Designing a minibinder against a bacterial protein tyrosine phosphatase

How can a small helical protein grip a surface that mixes exposed aromatic rings, open backbone and charges of both signs? That is the problem posed by this site on a bacterial protein tyrosine phosphatase. Rings offer surface to bury, but any polar group covered along with them needs a partner to replace the water it loses. All structures and effects on binding here are computational calls, and none is a measurement.

Target sequence: MNKSPIRILFVCLGNICRSPLGEGIFKQLIREQGLEDRFVVDSAGTAGYHTGSLPDPGSRRAAQRRGYSIDDQRARQISSKDLEEFDYVIAMDRSNRRNIERLGKGTAKLLLLREFDPELRTEESDFDVPDPWSLGDDAFEETYMIIERSCRKLLHMLIDRHGLRIDRQN

Starting binder, 65 residues: SDREELERLIREAKDKVEEYAKAGDKEKAAEVLYTYHRKAQEYGEYIDQGELDELGRNAYDRAGL

Modelled complex:
Amino acid sequence: MNKSPIRILFVCLGNICRSPLGEGIFKQLIREQGLEDRFVVDSAGTAGYHTGSLPDPGSRRAAQRRGYSIDDQRARQISSKDLEEFDYVIAMDRSNRRNIERLGKGTAKLLLLREFDPELRTEESDFDVPDPWSLGDDAFEETYMIIERSCRKLLHMLIDRHGLRIDRQN
Amino acid sequence: SDREELERLIREAKDKVEEYAKAGDKEKAAEVLYTYHRKAQEYGEYIDQGELDELGRNAYDRAGL
Repeated sequence: MNKSPIRILFVCLGNICRSPLGEGIFKQLIREQGLEDRFVVDSAGTAGYHTGSLPDPGSRRAAQRRGYSIDDQRARQISSKDLEEFDYVIAMDRSNRRNIERLGKGTAKLLLLREFDPELRTEESDFDVPDPWSLGDDAFEETYMIIERSCRKLLHMLIDRHGLRIDRQN
Repeated sequence: SDREELERLIREAKDKVEEYAKAGDKEKAAEVLYTYHRKAQEYGEYIDQGELDELGRNAYDRAGL
């Protein structure tokens, strides 16, 4: 029986700092779980300013420090078509969410990534993933860690919701 | 005021975007737009994505980029 993959789109402002890391980190996590064939993972920006650009050097360095590359990614702008083609659209902050909502209604479930951050403890917490652009490697590291722990919980939720079988063997 | 400062910043951004586009430097023009967007967000203001995208697109078109 053929199973359609779960389609996930990470979205930030420019698609050069945060959403490229969301895409890269999630790809690493599904690889660790033997679930690569169960997902299609992509990223986009709400603005088109950087279309065609590589991820920011800070994000590329953060991935490289963990032994993988995101240099094959190119920035693109989200469109209303994405809201029909993806099962989940994952906004990095509330401004991203608002701009995605202005594209219109689609079938995708729109989620705010940091709502999955286990280190946030209140309903009133700021669920924005900080934008590290031009702030140096320490800011990129903080952003990376927030995205990673949020993505781990997001993946756990998706595994449970969709009944995915986890390959736990070697 | 915050509104007056944002109006100043967008005027500066428009000039710089045009200058970089004329120089063929689409990447620096994109950085100017992104910088303005981030500064406006710091004031807690809603950003009209369509207007900023159009500003960049028009400057690039005029420069043949």

The binder's second helix initially lies against target L13, Y49, D131 and W133, while its third reaches target A47, G48, Y49, Q77, N99 and R102. Mutations always refer to the binder.

What does E31D + Q49F + D53Q do to the starting design?

Result: The candidate is predicted to bind far better and becomes the best design so far. The shorter D31 stays against target W133 and adds a hydrogen bond to target H50. Binder Q53 keeps the hydrogen bond to target Q77 and lies against target A47 and Y49, although the bond to the G48 backbone goes. Binder F49 only grazes the target. The new contacts at 31 and 53 plausibly help, but no mutation can be credited alone. All three carry forward.

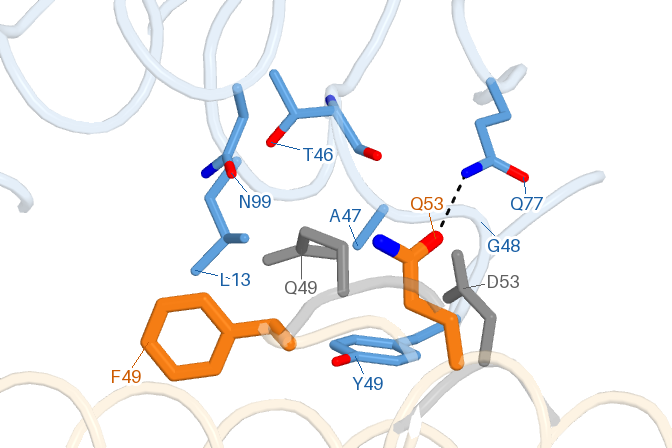
D53Q and Q49F near target A47, Y49, Q77 and N99, with old side chains gray, new ones orange and target residues blue. Dashes in these pictures mark polar contacts in a single prediction; only those that persist from model to model count as bonds in the text.

How does K26L + Y34Q + Q53E compare with that design?

Result: It ranks far lower, with no reliable binding pose. Binder Y34 had covered target L13, G14, H50 and W133 while hydrogen bonding to D131, and glutamine has no ring to fill that space. Leucine also cannot make binder K26's hydrogen bond to the target T51 backbone, and glutamate cannot donate hydrogen bonds as binder Q53 can.

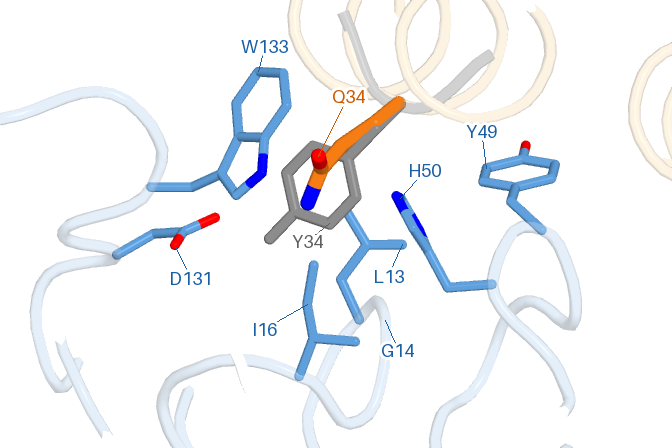
Y34Q laid onto the earlier pose, beside target L13, H50, D131 and W133.

What follows from R38K + E45D + G50D?

Result: The modelled interface improves, and this becomes the best design so far. Where binder R38 only brushed the target, K38 forms a salt bridge with target D131, despite the like charge of target R18 nearby. On helix 3, D45 turns a packing contact with target R98 into a salt bridge. Binder D50 has no steady partner here. The two charge pairs are the likeliest source of the gain.

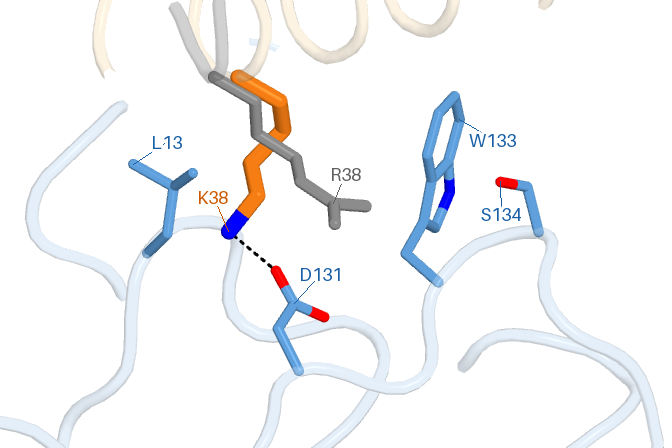
R38K near target L13, D131 and W133.

Now consider H37Y + K38R + F49D. How does it fare?

Result: The calculation strongly disfavors it and finds no convincing pose. Binder H37 had rested on target L13 and Y49 and hydrogen bonded to the latter, a fit that the larger tyrosine may not reproduce. The candidate also replaces the lysine paired with target D131 and puts a charge where binder F49 met target N99.

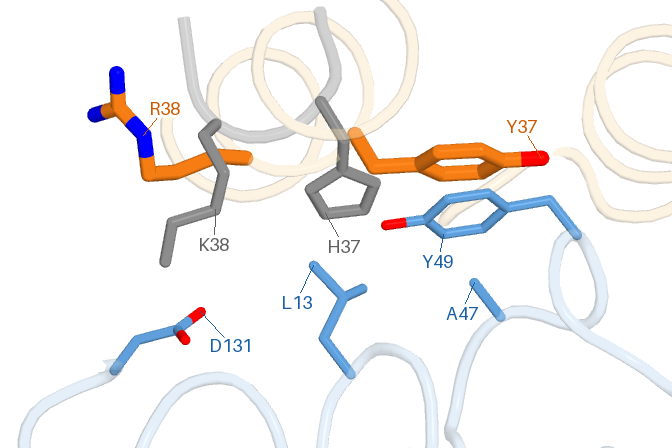
H37Y and K38R near target L13, Y49 and D131.

What is the effect of E27F + K38R?

Result: The pair is expected to reduce affinity greatly. Binder E27 gives up a hydrogen bond to target S53, which phenylalanine hardly reaches, and binder L52 loses contact with target Y49. Arginine still forms the salt bridge with target D131, so a broken charge pair is not the explanation. The contacts do not settle which mutation costs more.

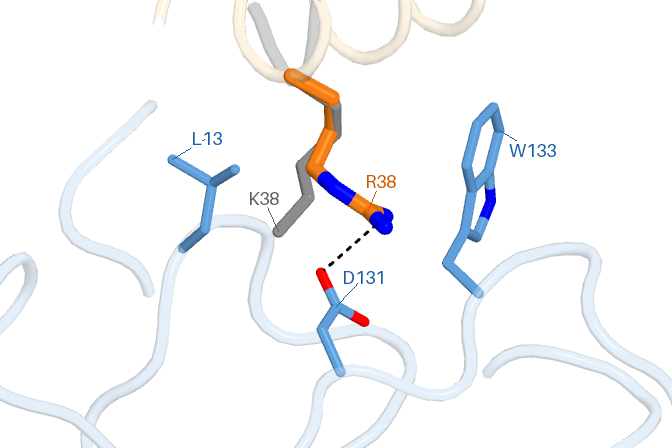
K38R near target L13, D131 and W133.

Where does D31T + D45W + Q53S rank?

Result: Far lower than the best design so far. Binder T31 still touches target W133 but loses the hydrogen bond to H50. Binder W45 abandons the salt bridge with target R98 and finds no steady replacement. Serine at 53 seems too short to make glutamine's hydrogen bonds to target Q77 and the backbone of T46 and G48. Three polar anchors disappear together.

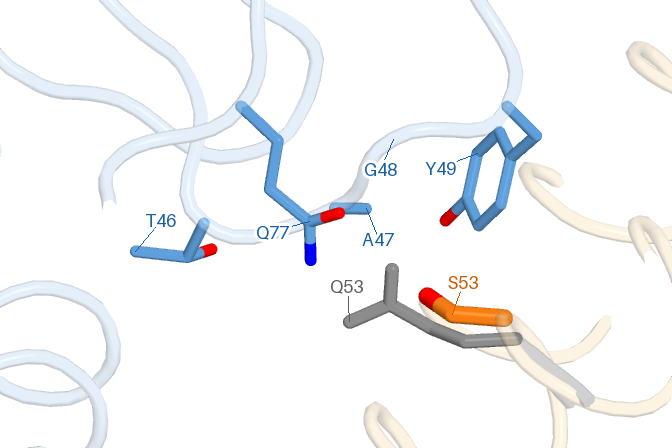
Q53S near target T46, G48, Y49 and Q77.

What happens with A30Y + D45K + L52Q?

Result: Predicted binding is far worse, and no dependable pose emerges. Binder A30, on helix 2, had sat against target Y49 and H50, where a tyrosine may not fit. Lysine at 45 would bring a positive charge toward target R98, and glutamine at 52 replaces a hydrophobic contact with target Y49.

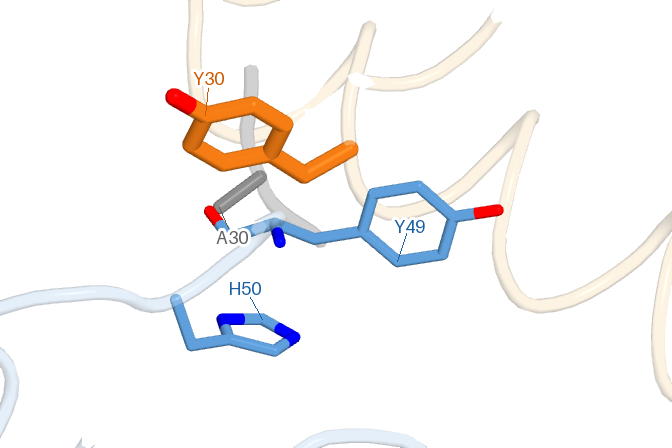
A30Y beside target Y49 and H50.

How does the calculation treat A30K + F49L?

Result: The candidate is heavily disfavored, and its placement is uncertain. Lysine puts a long, charged chain where binder A30's methyl group met target Y49 and H50. Leucine keeps binder position 49 hydrophobic but removes the flat ring that lay on target N99. Either could be responsible.

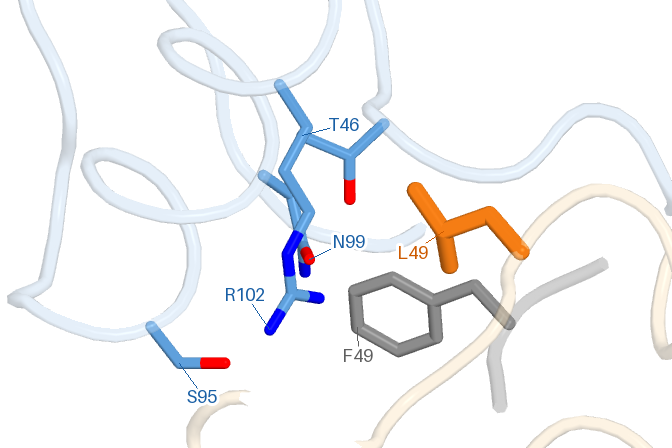
F49L near target T46, S95, N99 and R102.

What does E27N + A30V + Q53E do?

Result: It ranks far lower, without a trustworthy pose. Valine is only modestly larger than alanine, but it is branched and less suited to a helix. Glutamate at 53 keeps glutamine's shape but lacks the amide hydrogens that can bond to the target's backbone carbonyls. Binder E27's hydrogen bond to target S53 is also at risk.

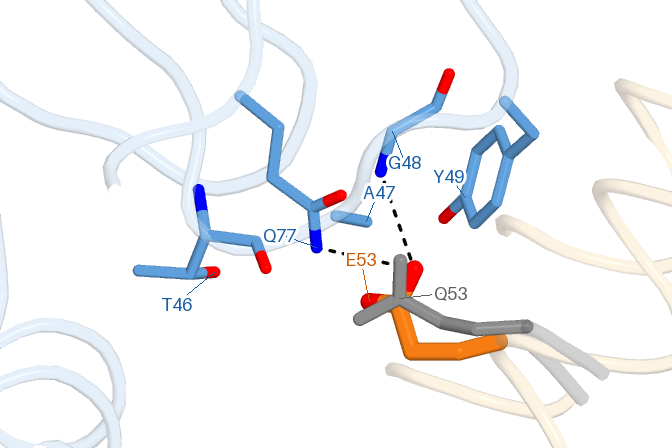
Q53E near target T46, G48, Y49 and Q77.

What is predicted for Y34L + I47M?

Result: The modelled interface deteriorates sharply. Binder L34 touches target L13, Y49 and W133, but loses tyrosine's contacts with G14, I16 and H50 and its hydrogen bond to D131. Binder position 47 has no steady target contact before or after, so Y34L is the likelier cause. Hydrophobicity alone appears insufficient here.

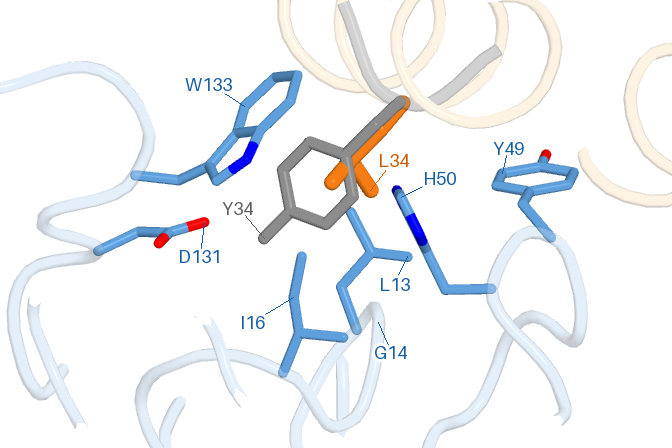
Y34L among target L13, G14, I16, H50, D131 and W133.

How does D48A + E54R fare?

Result: This pair is expected to enhance affinity, and it joins the best design so far. Neither helix 3 position has a steady target contact, old or new. Elsewhere, binder T35 gains a hydrogen bond to target W133, Y34 settles against target D131, and D45 takes over from Q41 in bonding to target S95, while L52 slips away from target Y49. Removing two acids may steady the helix or shift its position, but the contacts give no direct explanation.

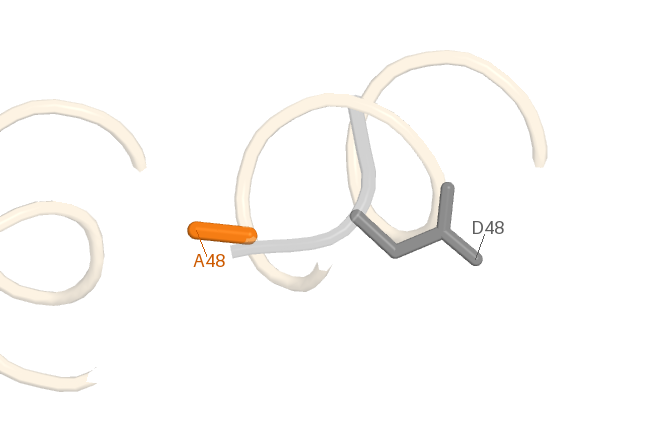
D48A, with no target residue close enough to be drawn.

What difference does D15E + Q41E + L55I make?

Result: Predicted binding is about the same, so the best design so far stays. Binder positions 15 and 55 have no steady target contact, and 41 only skims target S95 as either residue. Binder T35's bond to target W133 and Y46's contact with target N99 vanish at no evident cost.

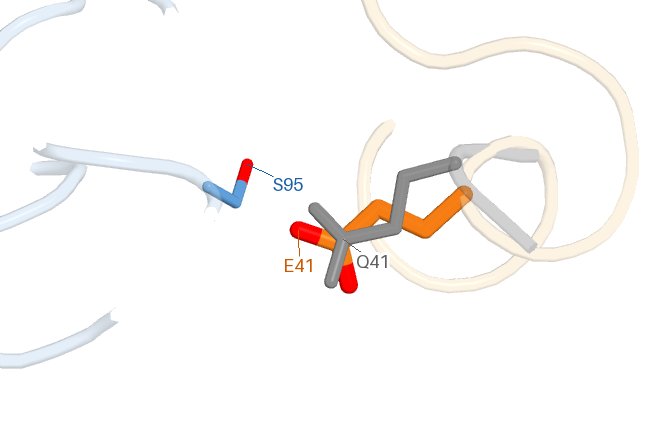
Q41E near target S95.

What comes of E27D + A30H + F49K?

Result: The candidate is predicted to bind far worse and has no well-defined pose. Binder E27 no longer has a steady partner, which directs suspicion to the other mutations. Histidine may crowd target Y49 and H50. Lysine replaces the ring lying on target T46 and N99 with a positive charge near target R102.

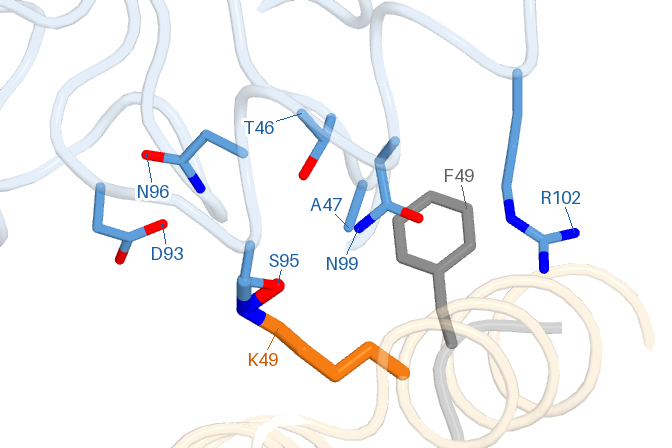
F49K near target T46, N99 and R102.

How does A40V + Q41E compare?

Result: It ranks far lower. Binder E41 gains a hydrogen bond to target S95, but helix 2 loses its bonds from D31 to target H50 and from T35 to target W133, along with Y34's contact with target G14. Since Q41E was tolerated in the earlier combination, A40V is the stronger suspect. It makes no steady target contact, so it may act by disturbing the binder's own packing.

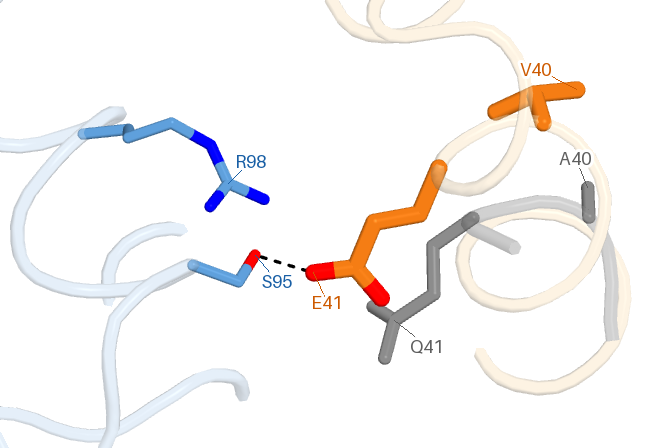
Q41E and A40V with target S95 and R98.

What is the verdict on L33M + K38D + Y46W?

Result: A large loss of affinity is predicted, and the binder cannot be placed with confidence. Aspartate at 38 would face target D131 with a like charge where lysine made a salt bridge. The other mutations reshape binder L33's contact with target Y49 and binder Y46's contacts with target R98, N99 and R102, so repulsion may be only part of the cause.

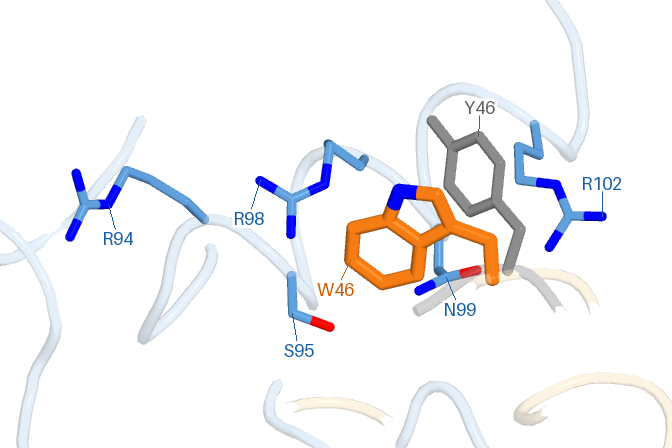
Y46W laid onto the earlier pose, near target R98, N99 and R102.

What does E27S + Y46Q + D50Y change?

Result: This candidate is predicted to bind worse. Binder Q46 hydrogen bonds to target R102 but loses the ring's contacts with R98 and N99. Binder D50, which by now forms a salt bridge with target R102, becomes a tyrosine that scarcely meets it. Binder position 27 has no steady contact either way. The new hydrogen bond apparently does not repay the lost packing and charge pairing.

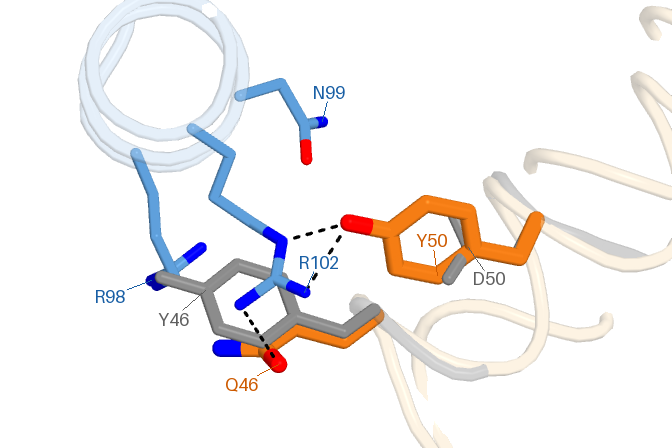
Y46Q and D50Y near target R98, N99 and R102.

How is Y34E + K38R + L52Q ranked?

Result: Far lower, with no credible pose. Glutamate removes binder Y34's broad aromatic contact and would put an acid beside target D131, to which the tyrosine had hydrogen bonded. Arginine also replaces the lysine paired with that aspartate. Binder L52 had been only lightly touching target Y49, so its replacement may matter less.

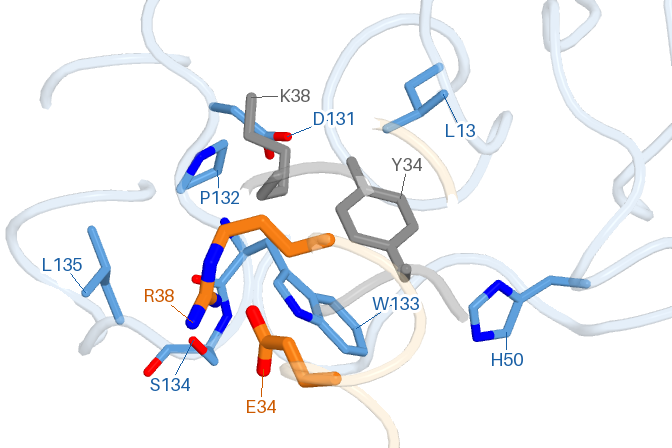
Y34E and K38R laid onto the earlier pose, near target L13, H50, D131 and W133.

What happens with L33K + F49M + L52F?

Result: The calculation strongly disfavors it and settles on no pose. Lysine puts a charge where binder L33 lay against target Y49, and phenylalanine at 52 adds bulk beside the same ring. Methionine replaces binder F49's rigid contact with target T46 and N99 with a flexible chain. Their effects cannot be separated.

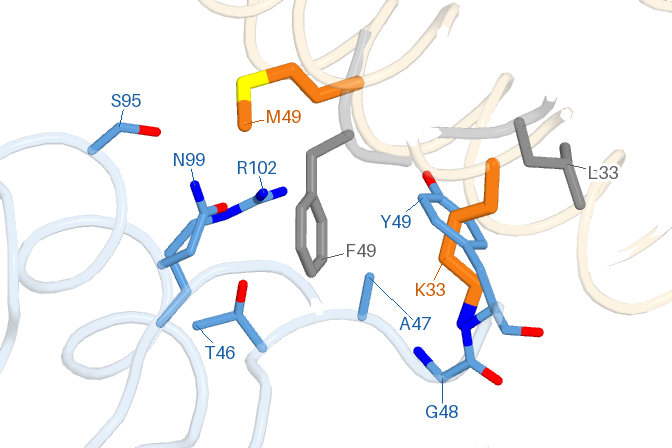
F49M and L33K laid onto the earlier pose, near target T46, Y49 and N99.

The best design overall carries E31D + R38K + E45D + D48A + Q49F + G50D + D53Q + E54R. It is predicted to bind far better than the start, with a confidently modelled interface.

Final sequence: SDREELERLIREAKDKVEEYAKAGDKEKAADVLYTYHKKAQEYGDYIAFDELQRLGRNAYDRAGL

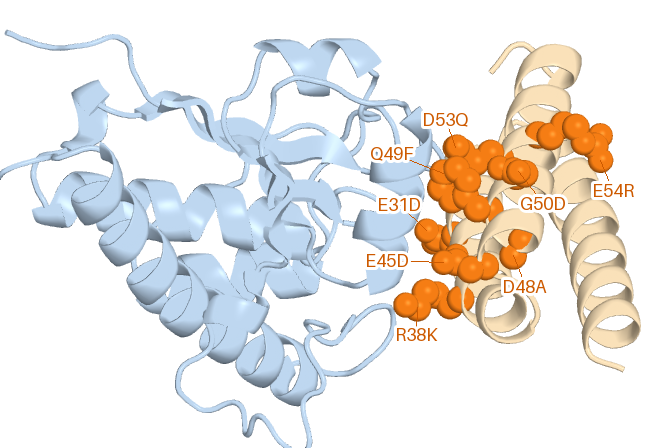
The whole final complex, with the target pale blue, the binder pale orange and side chains that differ from the start as orange spheres.

What, then, does this target want? Because mutations came in groups, each preference is an inference. On binder helix 2, the predictions favor tyrosine at 34, with its ring among target L13, G14, I16, H50 and W133 and a hydrogen bond to D131. Around target Y49 they favor a small alanine at 30, leucine at 33 and histidine at 37. Aspartate at 31 pairs with target H50, and lysine at 38 with target D131.

On helix 3, the predictions favor acids at 45 and 50 facing target R98 and R102, aromatic rings at 46 and 49 against target N99 and its neighbors, and glutamine at 53 to reach the target backbone at G48. Alanine at 48 with arginine at 54 is also favored, without direct contact.

They disfavor candidates that enlarge binder position 30, remove the ring at 34 or 49, shorten or acidify Q53, or reverse the charge at 38 or 45. Extra bulk at 40 also looks risky, even though that residue makes no steady contact with the target.